# Reading the interface between a minibinder and TsaE

The target is TsaE from Facklamia lactis, the ATPase subunit of the tRNA threonylcarbamoyltransferase complex: MKELMSHNIEETQRFAEQLANNVHGGSLILLMGPLGSGKTAFAQAFGKALGIKRAIKSPTYTIVKEYELPDVGKAQRFIHIDAYRLEEGGAETIDIDQYLDQNHICMIEWPQFVQDYLPDNYIEIHFDFLSEKQRKLTVVLAENADMNHQKLIRNWLE

The starting design is a 66-residue minibinder: SRRERLRIWAKFEARSYLSQLEFAPDSERFADSKDELRRLIAGLEAGDPDGLDAGREVRRIWARAQ

Computed backbone of the complex, before any changes:
């Protein structure tokens, strides 16, 4: 468990950029925290730093956004899932497993609503308020996380 | 375990919403909601509610505060 202090949105975005520099295919990142905590800004800065080439059209684009990444990189696709609308059900219709691929980098907001479909192999980022502008990011490694996720945290947070 | 993971996640969620209410400009009008979240956090630490049930309650408290 590691804690990061962010004084403003630009610092939150900078943490996302640093994470993007260290991820590899198969990375699964869970974002947790209330609306307005910075999760979406983090995800957008992360995707931009990965060098998104284009959005891939999807029939479920309101929940799952897919993006093509550069060929010289860490993965083929960036997958951004916002499971907020799945609290009352519907996760089974998304087929989450197809997005959890060794050639994808996957970032999930509201992961508790798809928890039954997740492996025990990810990192968690919890966003918390310290003041009106300041945030605390708490980074947690899954209990059974693989070596790639362990290395990701070390390289990101050293 | 999955059950314990959900309990931990619910506790993080409750603390984050509590912090958001405590640092809101009009924080004092949320006194009841903040107290409800504090009690829920205490219950989760004592092993009381299921994590999924607790998470639903957190979001219910938040919706009422809006």
């Amino acid at each position: 468990m590691k804690e990061l202090m962010s004084h403003n949105i630009e610092e939150t975005q900078r943490f996302a950029e640093q994470l993007a520099n260290n991820v590899h295919g198969g990375s699964l990142i869970l974002l947790m925290g209330p609306l307005g905590s910075g999760k979406t800004a983090f995800a957008q800065a992360f995707g931009k730093a990965l060098g998104i080439k284009r959005a891939i059209k999807s029939p479920t684009y309101t929940i799952v956004k897919e993006y093509e990444l550069p060929d010289v990189g860490k993965a083929q696709r960036f997958i951004h899932i916002d499971a907020y609308r799945l609290e009352e059900g519907g996760a089974e219709t998304i087929d989450i497993d197809q997005y959890l691929d060794q050639n994808h980098i996957c970032m999930i907001e509201w992961p508790q609503f798809v928890q039954d479909y997740l492996p025990d192999n990810y990192i968690e980022i919890h966003f918390d308020f310290l003041s009106e502008k300041q945030r605390k990011l708490t980074v947690v490694l899954a209990e059974n996380a693989d070596m790639n996720h362990q290395k990701l945290i070390r390289n990101w947070l050293e | 375990s999955r059950r314990e993971r959900l309990r931990i996640w619910a506790k993080f969620e409750a603390r984050s919403y509590l912090s958001q209410l405590e640092f809101a400009p009009d924080s004092e009008r949320f006194a009841d909601s903040k107290d409800e979240l504090r009690r829920l956090i205490a219950g989760l630490e004592a092993g009381d509610p299921d994590g999924l049930d607790a998470g639903r309650e957190v979001r219910r408290i938040w919706a009422r505060a809006q």

The binder's helix 1 runs from the target's helical Gln115 and Asp116, across strands bearing Leu30, Met32, Glu124 and Asp128, to the loops around Pro34 and Ser131. Binder helix 3 reaches the target's Glu87 and Phe113.

All structures and effects here are computed, by comparing modelled interfaces, and none is measured. Each mutant carries one substitution and is compared with the running best, which is initially the starting design.

## Around the target's Pro34 loop

The W62Q mutant, altered in helix 3, binds about as well as the starting design: true or false? False; it is predicted to bind better. The binder's Trp62 has no lasting contact with the target, and Gln62 only grazes the target's Pro34 and Trp110. Elsewhere, binder Arg2, Leu6 and Glu13 gain packing against target Asp116, Gln112 and Met32, respectively. Removing a bulky ring may let the binder settle closer, though the new side chain's own contacts explain little. W62Q is carried forward.

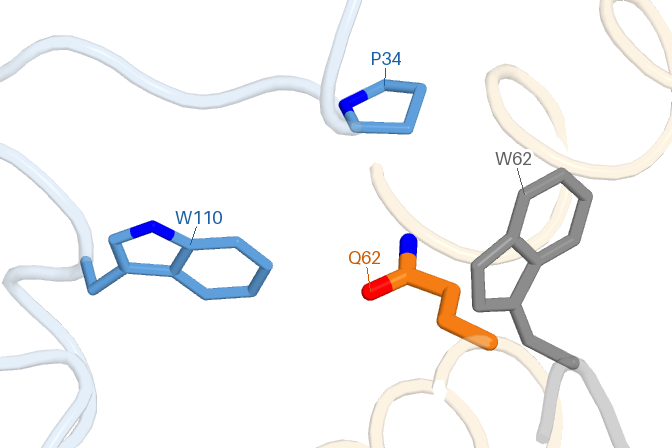
W62Q beside the target's Pro34 and Trp110, with the old side chain gray, the new one orange and target residues blue, as in all the close-ups. Throughout, dashed lines are the polar contacts of just the one model drawn; the text follows the consensus of the predictions, so the two can differ.

Should we expect E13N, in helix 1, to boost binding? No, expect a steep decline in predicted binding. The binder's Glu13 lies against target Met32 and Gly33 and hydrogen-bonds to the Gly33 backbone. With Asn, the binder cannot be placed reliably. The shorter, neutral side chain may lack the reach or charge that suits this loop.

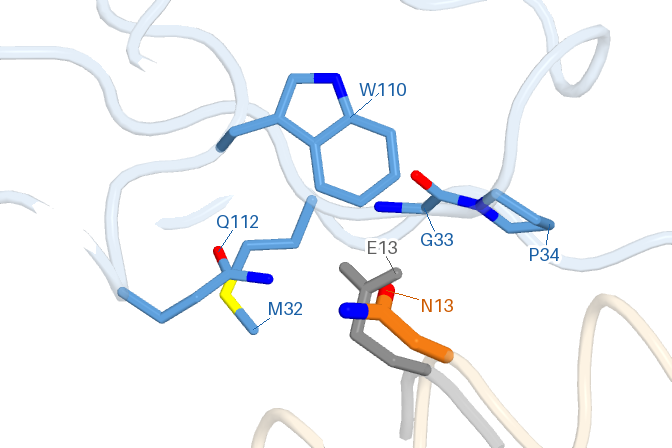
E13N with the target's Met32, Gly33 and Pro34.

How does Q20Y, further along helix 1, change affinity? It lowers the predicted affinity. The binder's Gln20 hydrogen-bonds to the backbone of target Leu35 and rests on Phe129. Tyr keeps the packing but loses the bond, and binder Glu13 loses its contacts with Met32 and Gly33. New salt bridges from binder Arg56 to target Glu87 and Glu88 do not compensate. An amide seems better suited than a ring to meeting this backbone.

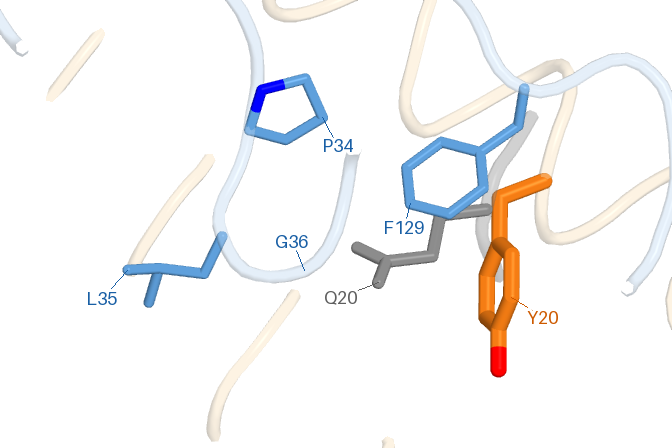
Q20Y near the target's Leu35 and Phe129.

## Helix 1, from the Gln115 patch to the loops

Does R2Y, at the start of helix 1, leave binding unchanged? No, predicted binding falls sharply. The binder's Arg2 packs against target Gln115 and Asp116, with a hydrogen bond to the first and a salt bridge to the second. The Tyr mutant has no trustworthy bound arrangement. Its long, rigid ring may fit poorly here, so the lost charge need not be the cause.

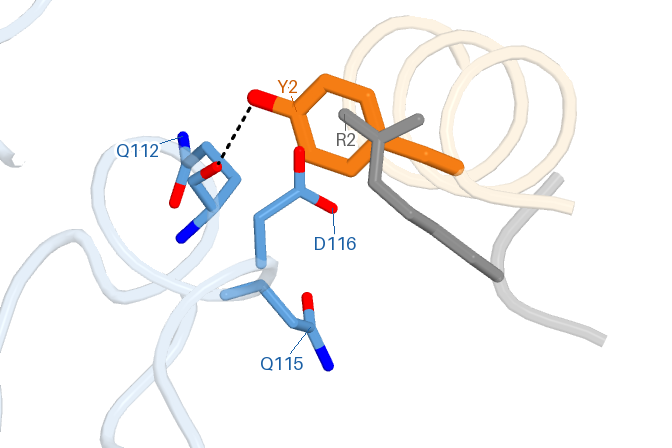
R2Y beside the target's Gln115 and Asp116.

Is it true that the S16W mutant, changed in mid-helix, binds about as well as the running best? No, it is predicted to bind far worse. The binder's Ser16 nestles against target Pro34 and Asp128 and hydrogen-bonds to the Phe127 backbone. With Trp, no dependable placement emerges. Such a close approach probably leaves no room for a large ring.

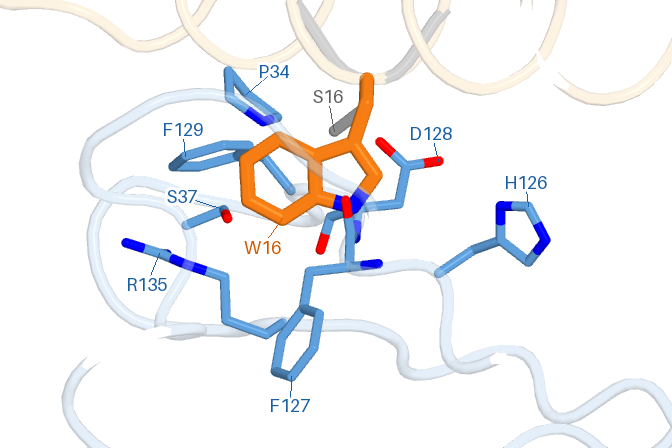
S16W laid onto the earlier design's pose, with the target's Pro34, Phe127 and Asp128.

Would you expect a boost from E13K? No, the modelled binding drops steeply. In place of binder Glu13's contacts with target Met32 and Gly33, the result is again an uncertain placement. Lys has plenty of reach, so length alone is not enough. Neither Asn nor Lys has a carboxylate, which suggests that this group suits the site.

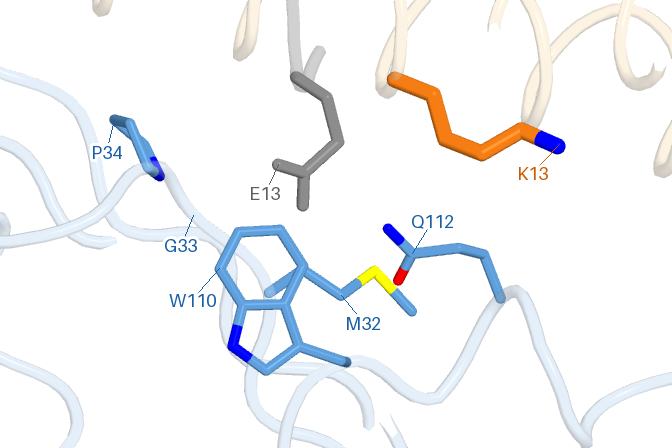
E13K with the target's Met32, Gly33 and Pro34.

## The Glu87 patch and the edge by Asp128

What does R59D, in helix 3, do to affinity? It greatly lowers the predicted affinity. The binder's Arg59 lies against target Tyr84, Glu87 and Phe113 and forms a salt bridge with Glu87. Asp retains only the Glu87 contact, now with two negative charges close together. Repulsion and lost packing probably both contribute.

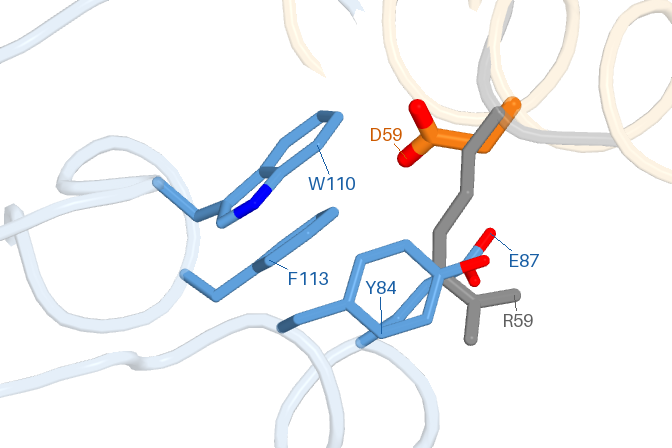
R59D among the target's Tyr84, Glu87, Trp110 and Phe113.

Is binding unchanged by R15N, in helix 1? Yes, the prediction is about the same. The binder's Arg15 only brushes target Asp128, as does Asn, so this side chain appears to contribute little. Binder Glu13 also loses its Met32 and Gly33 contacts, while other contacts form, a reminder that one lost contact need not decide an outcome. The running best keeps Arg15.

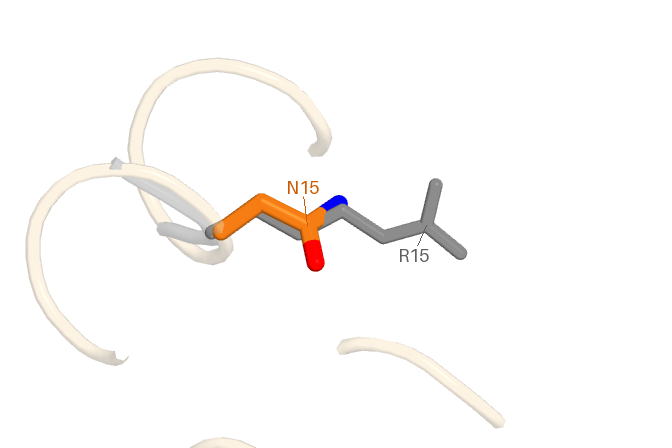
R15N, with no target residue close enough to be drawn.

True or false: the R15P mutant and the running best bind about equally? False; the mutant is predicted to be far weaker and has no reliable position on the target. Since Asn is tolerated, losing Arg15's faint contact is an unlikely cause. Proline lacks the backbone NH needed for helical hydrogen bonding, and it may distort helix 1.

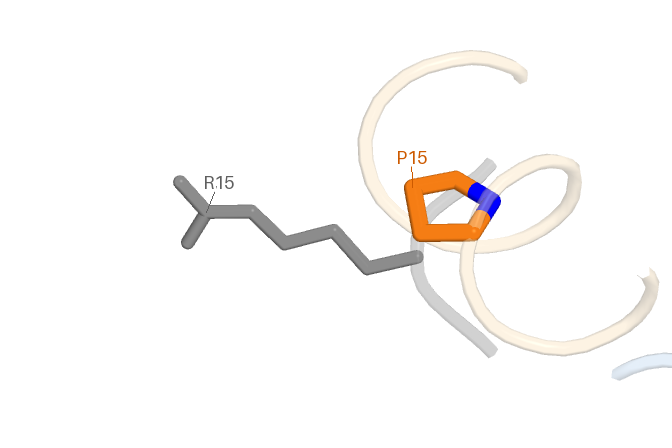
R15P, with no target residue near enough to appear.

Should R56K, in helix 3, strengthen binding? No, expect essentially no predicted change. The binder's Arg56 rests against target Glu87, while Lys makes no persistent contact. The Arg contact therefore seems to be worth little, and the substitution is not kept.

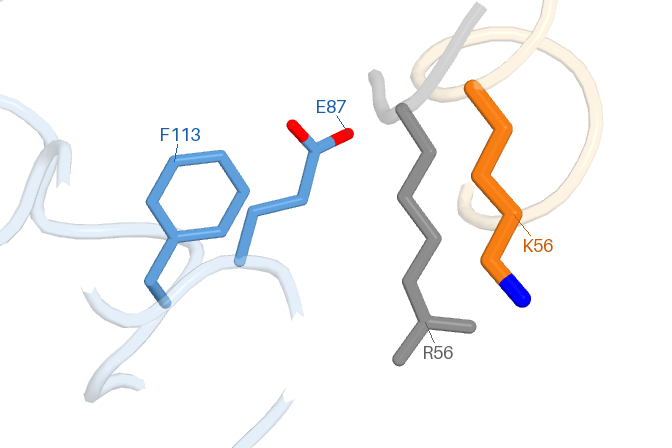
R56K near the target's Glu87 and Phe113.

## Across the target's strands and their flanks

How does W9N, in helix 1, affect affinity? The computed affinity falls a long way. The binder's Trp9 packs against target Leu30, Met32, Pro111, Gln112, Gln115, Tyr122 and Glu124, and hydrogen-bonds to Glu124. Asn touches only Gln112, and the binder shifts, with its Arg2 and Leu6 leaving Gln115. The indole appears to anchor the helix by filling a partly hydrophobic pocket that Asn cannot span.

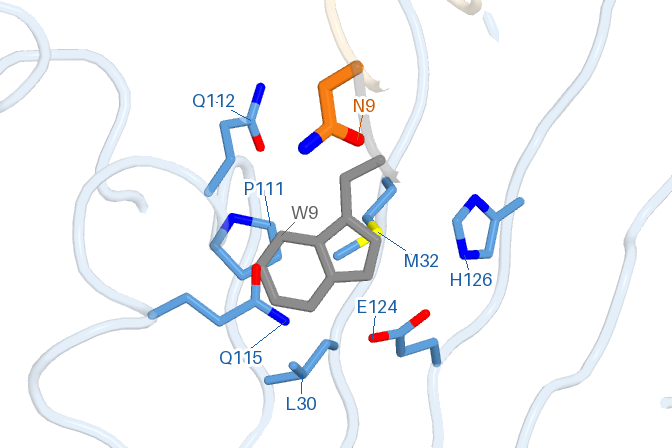
W9N among the target's Leu30, Met32, Pro111, Gln112 and Glu124.

Does R5K, a turn earlier, leave binding as it is? Yes, it is predicted to stay about level. The binder's Arg5 forms a salt bridge with target Asp120 and a hydrogen bond with Tyr122. Lys instead pairs with Glu124. With more than one acidic partner nearby, either positive side chain seems to serve. Arg5 stays.

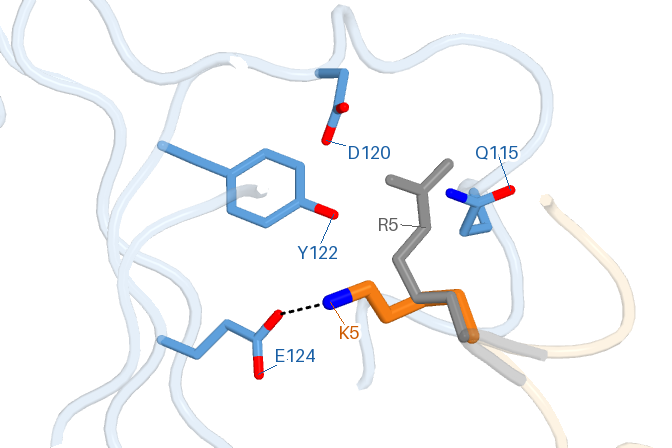
R5K near the target's Asp120, Tyr122 and Glu124.

Suppose the S16V mutant is said to match the running best: is that true? No, its predicted binding is much worse, and its placement is unreliable. Val is far smaller than Trp, but it branches close to the backbone and lacks the hydroxyl with which binder Ser16 can bond to target Phe127. Together, the two mutants suggest a need for small size, a hydroxyl, or both.

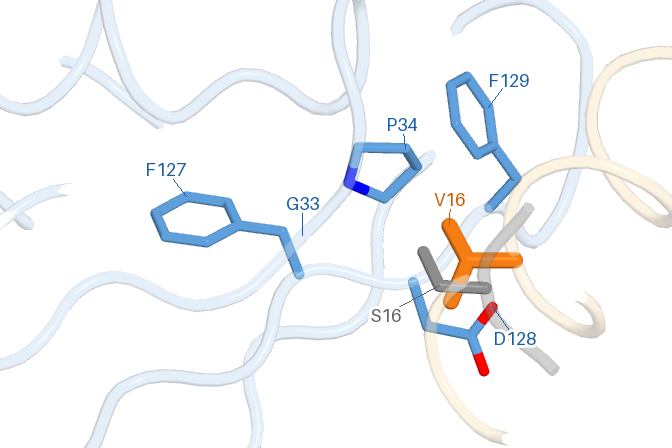
S16V beside the target's Pro34, Phe127 and Asp128.

Can we expect F12Q, in helix 1, to improve binding? No, a decline is predicted. The binder's Phe12 lies on target His126 and Thr138. Gln trades this packing for a hydrogen bond to His126, and binder Arg2 loses its salt bridge to target Asp116. The ring's broad surface seems worth more than the new bond, perhaps because an amide bonds just as readily to water.

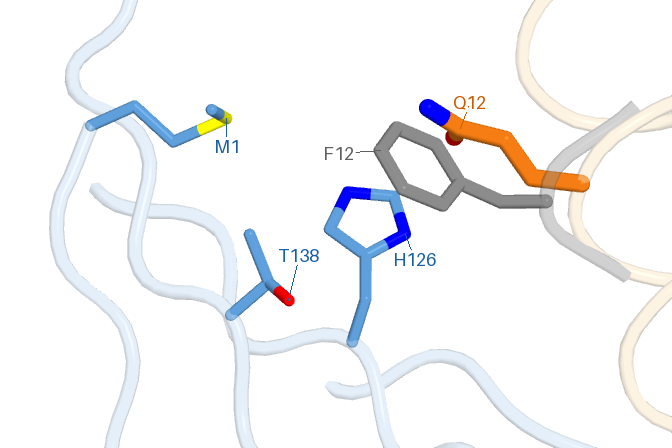
F12Q with the target's His126 and Thr138.

How does F23W, toward the end of helix 1, alter affinity? It reduces the predicted affinity. The binder's Phe23 covers target Phe129, Leu130 and Ser131. Trp gains a hydrogen bond to the Leu130 backbone and still touches Leu130 and Ser131, but loses Phe129. The smaller ring apparently fits better, and again a new hydrogen bond fails to offset lost packing.

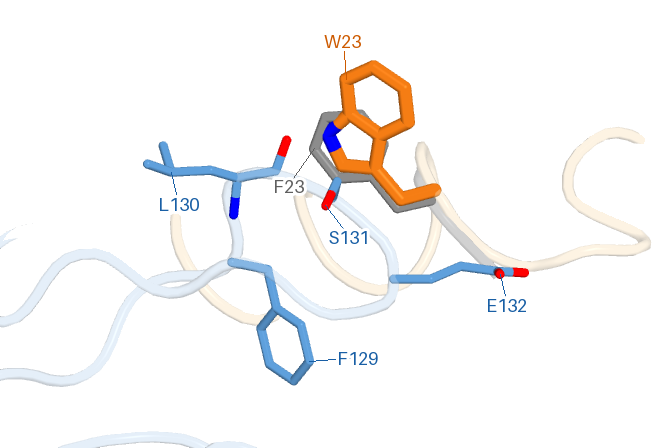
F23W beside the target's Phe129, Leu130 and Ser131.

Is binding unaffected by W9Y? No, the modelled binding goes down sharply, and the binder finds no dependable seat. Tyr is aromatic and can donate a hydrogen bond, but it is smaller than Trp and holds its donor in a different place. Along with the Asn result, this suggests that the pocket between target Leu30, Met32 and Glu124 needs the indole's particular shape.

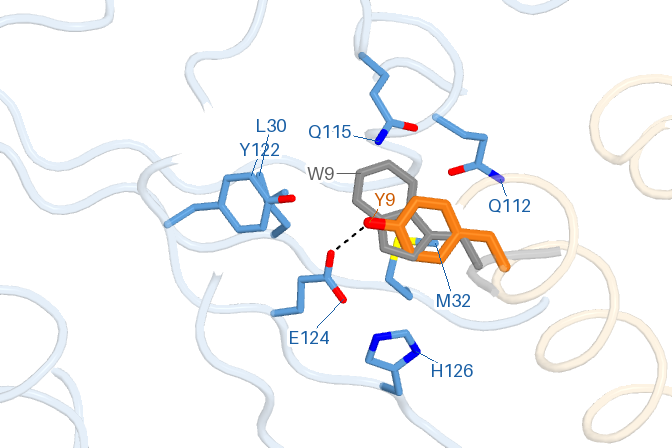
W9Y among the target's Leu30, Met32, Tyr122 and Glu124.

## Around Asp116, Asp128 and Glu87

The R2H mutant and the running best bind about equally: true or false? True, according to the prediction. His keeps the hydrogen bond and packing that binder Arg2 makes with target Gln115, but loses Asp116. The salt bridge thus looks dispensable, and Tyr's poor showing more likely reflects its size or bonding geometry. Arg2 is retained.

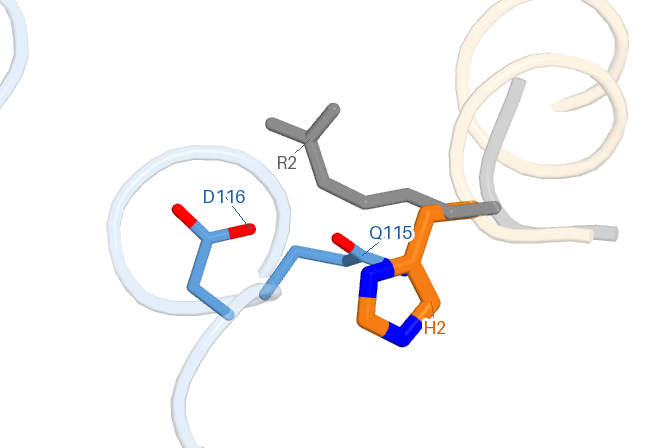
R2H beside the target's Gln115 and Asp116.

Should we expect S19R, in helix 1, to boost binding? Yes, a boost is predicted. The binder's Ser19 rests against target Phe129, whereas Arg lies along Asp128 and forms a salt bridge with it. Binder Gln62 also gains a hydrogen bond to the backbone of target Leu35. A long, positive side chain seems well matched to this acidic strand position. S19R joins W62Q in the running best.

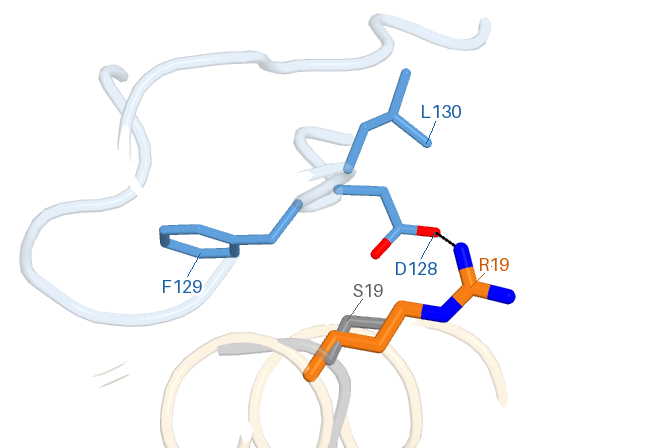
S19R with the target's Asp128, Phe129 and Leu130.

How does R56F, in helix 3, change affinity? It raises the predicted affinity. In the running best, binder Arg56 touches target Glu87 and hydrogen-bonds to its backbone. Phe gives up that bond but packs against Glu87, Glu88 and Phe113. Binder Arg59 gains a hydrogen bond to the target's Leu86 backbone, while binder Arg60 loses a salt bridge to Glu88. Given that Lys brings no gain, covering Phe113 and the glutamates' carbon chains seems more useful here than a positive charge. R56F is kept.

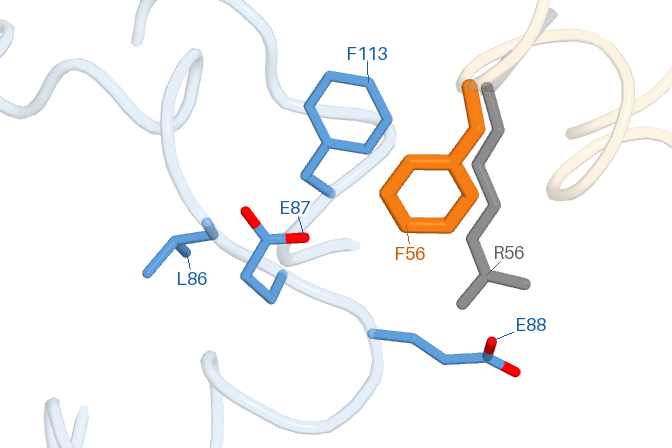
R56F among the target's Glu87, Glu88 and Phe113.

## What this target wants from a binder

The best design overall combines W62Q, S19R and R56F: SRRERLRIWAKFEARSYLRQLEFAPDSERFADSKDELRRLIAGLEAGDPDGLDAGFEVRRIQARAQ

It is predicted to bind far better than the starting design, and its interface is modelled with confidence.

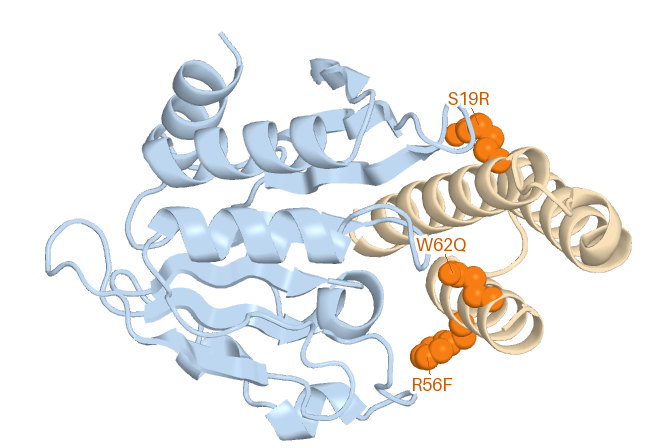
The whole final complex, with the target pale blue, the binder pale orange and the side chains that differ from the start as orange spheres.

On binder helix 1, the predictions favor Trp9 in the pocket by target Leu30, Met32 and Glu124, with Phe12 on His126 and Phe23 on Phe129 to Ser131. Between them, they favor polar side chains that meet the target's backbone: Glu13 at Gly33, a small Ser16 at Phe127 and Gln20 at Leu35. Arg19 supplies a positive partner for Asp128. There is more latitude at binder position 2 (Arg or His), position 5 (Arg or Lys) and position 15 (Arg or Asn).

On helix 3, they favor an aromatic Phe56 and a long, positive Arg59 against the target's Glu87 and Phe113 patch. They also prefer Gln to Trp at position 62, which in the final design hydrogen-bonds to the target's Leu35 backbone.

The predictions argue against shrinking Trp9, enlarging Ser16, replacing Glu13 with Asn or Lys, and putting Tyr at position 2 or 20. They also disfavor proline within helix 1, a negative charge facing the target's Glu87, and trading the packing of Phe12 or Phe23 for a hydrogen bond.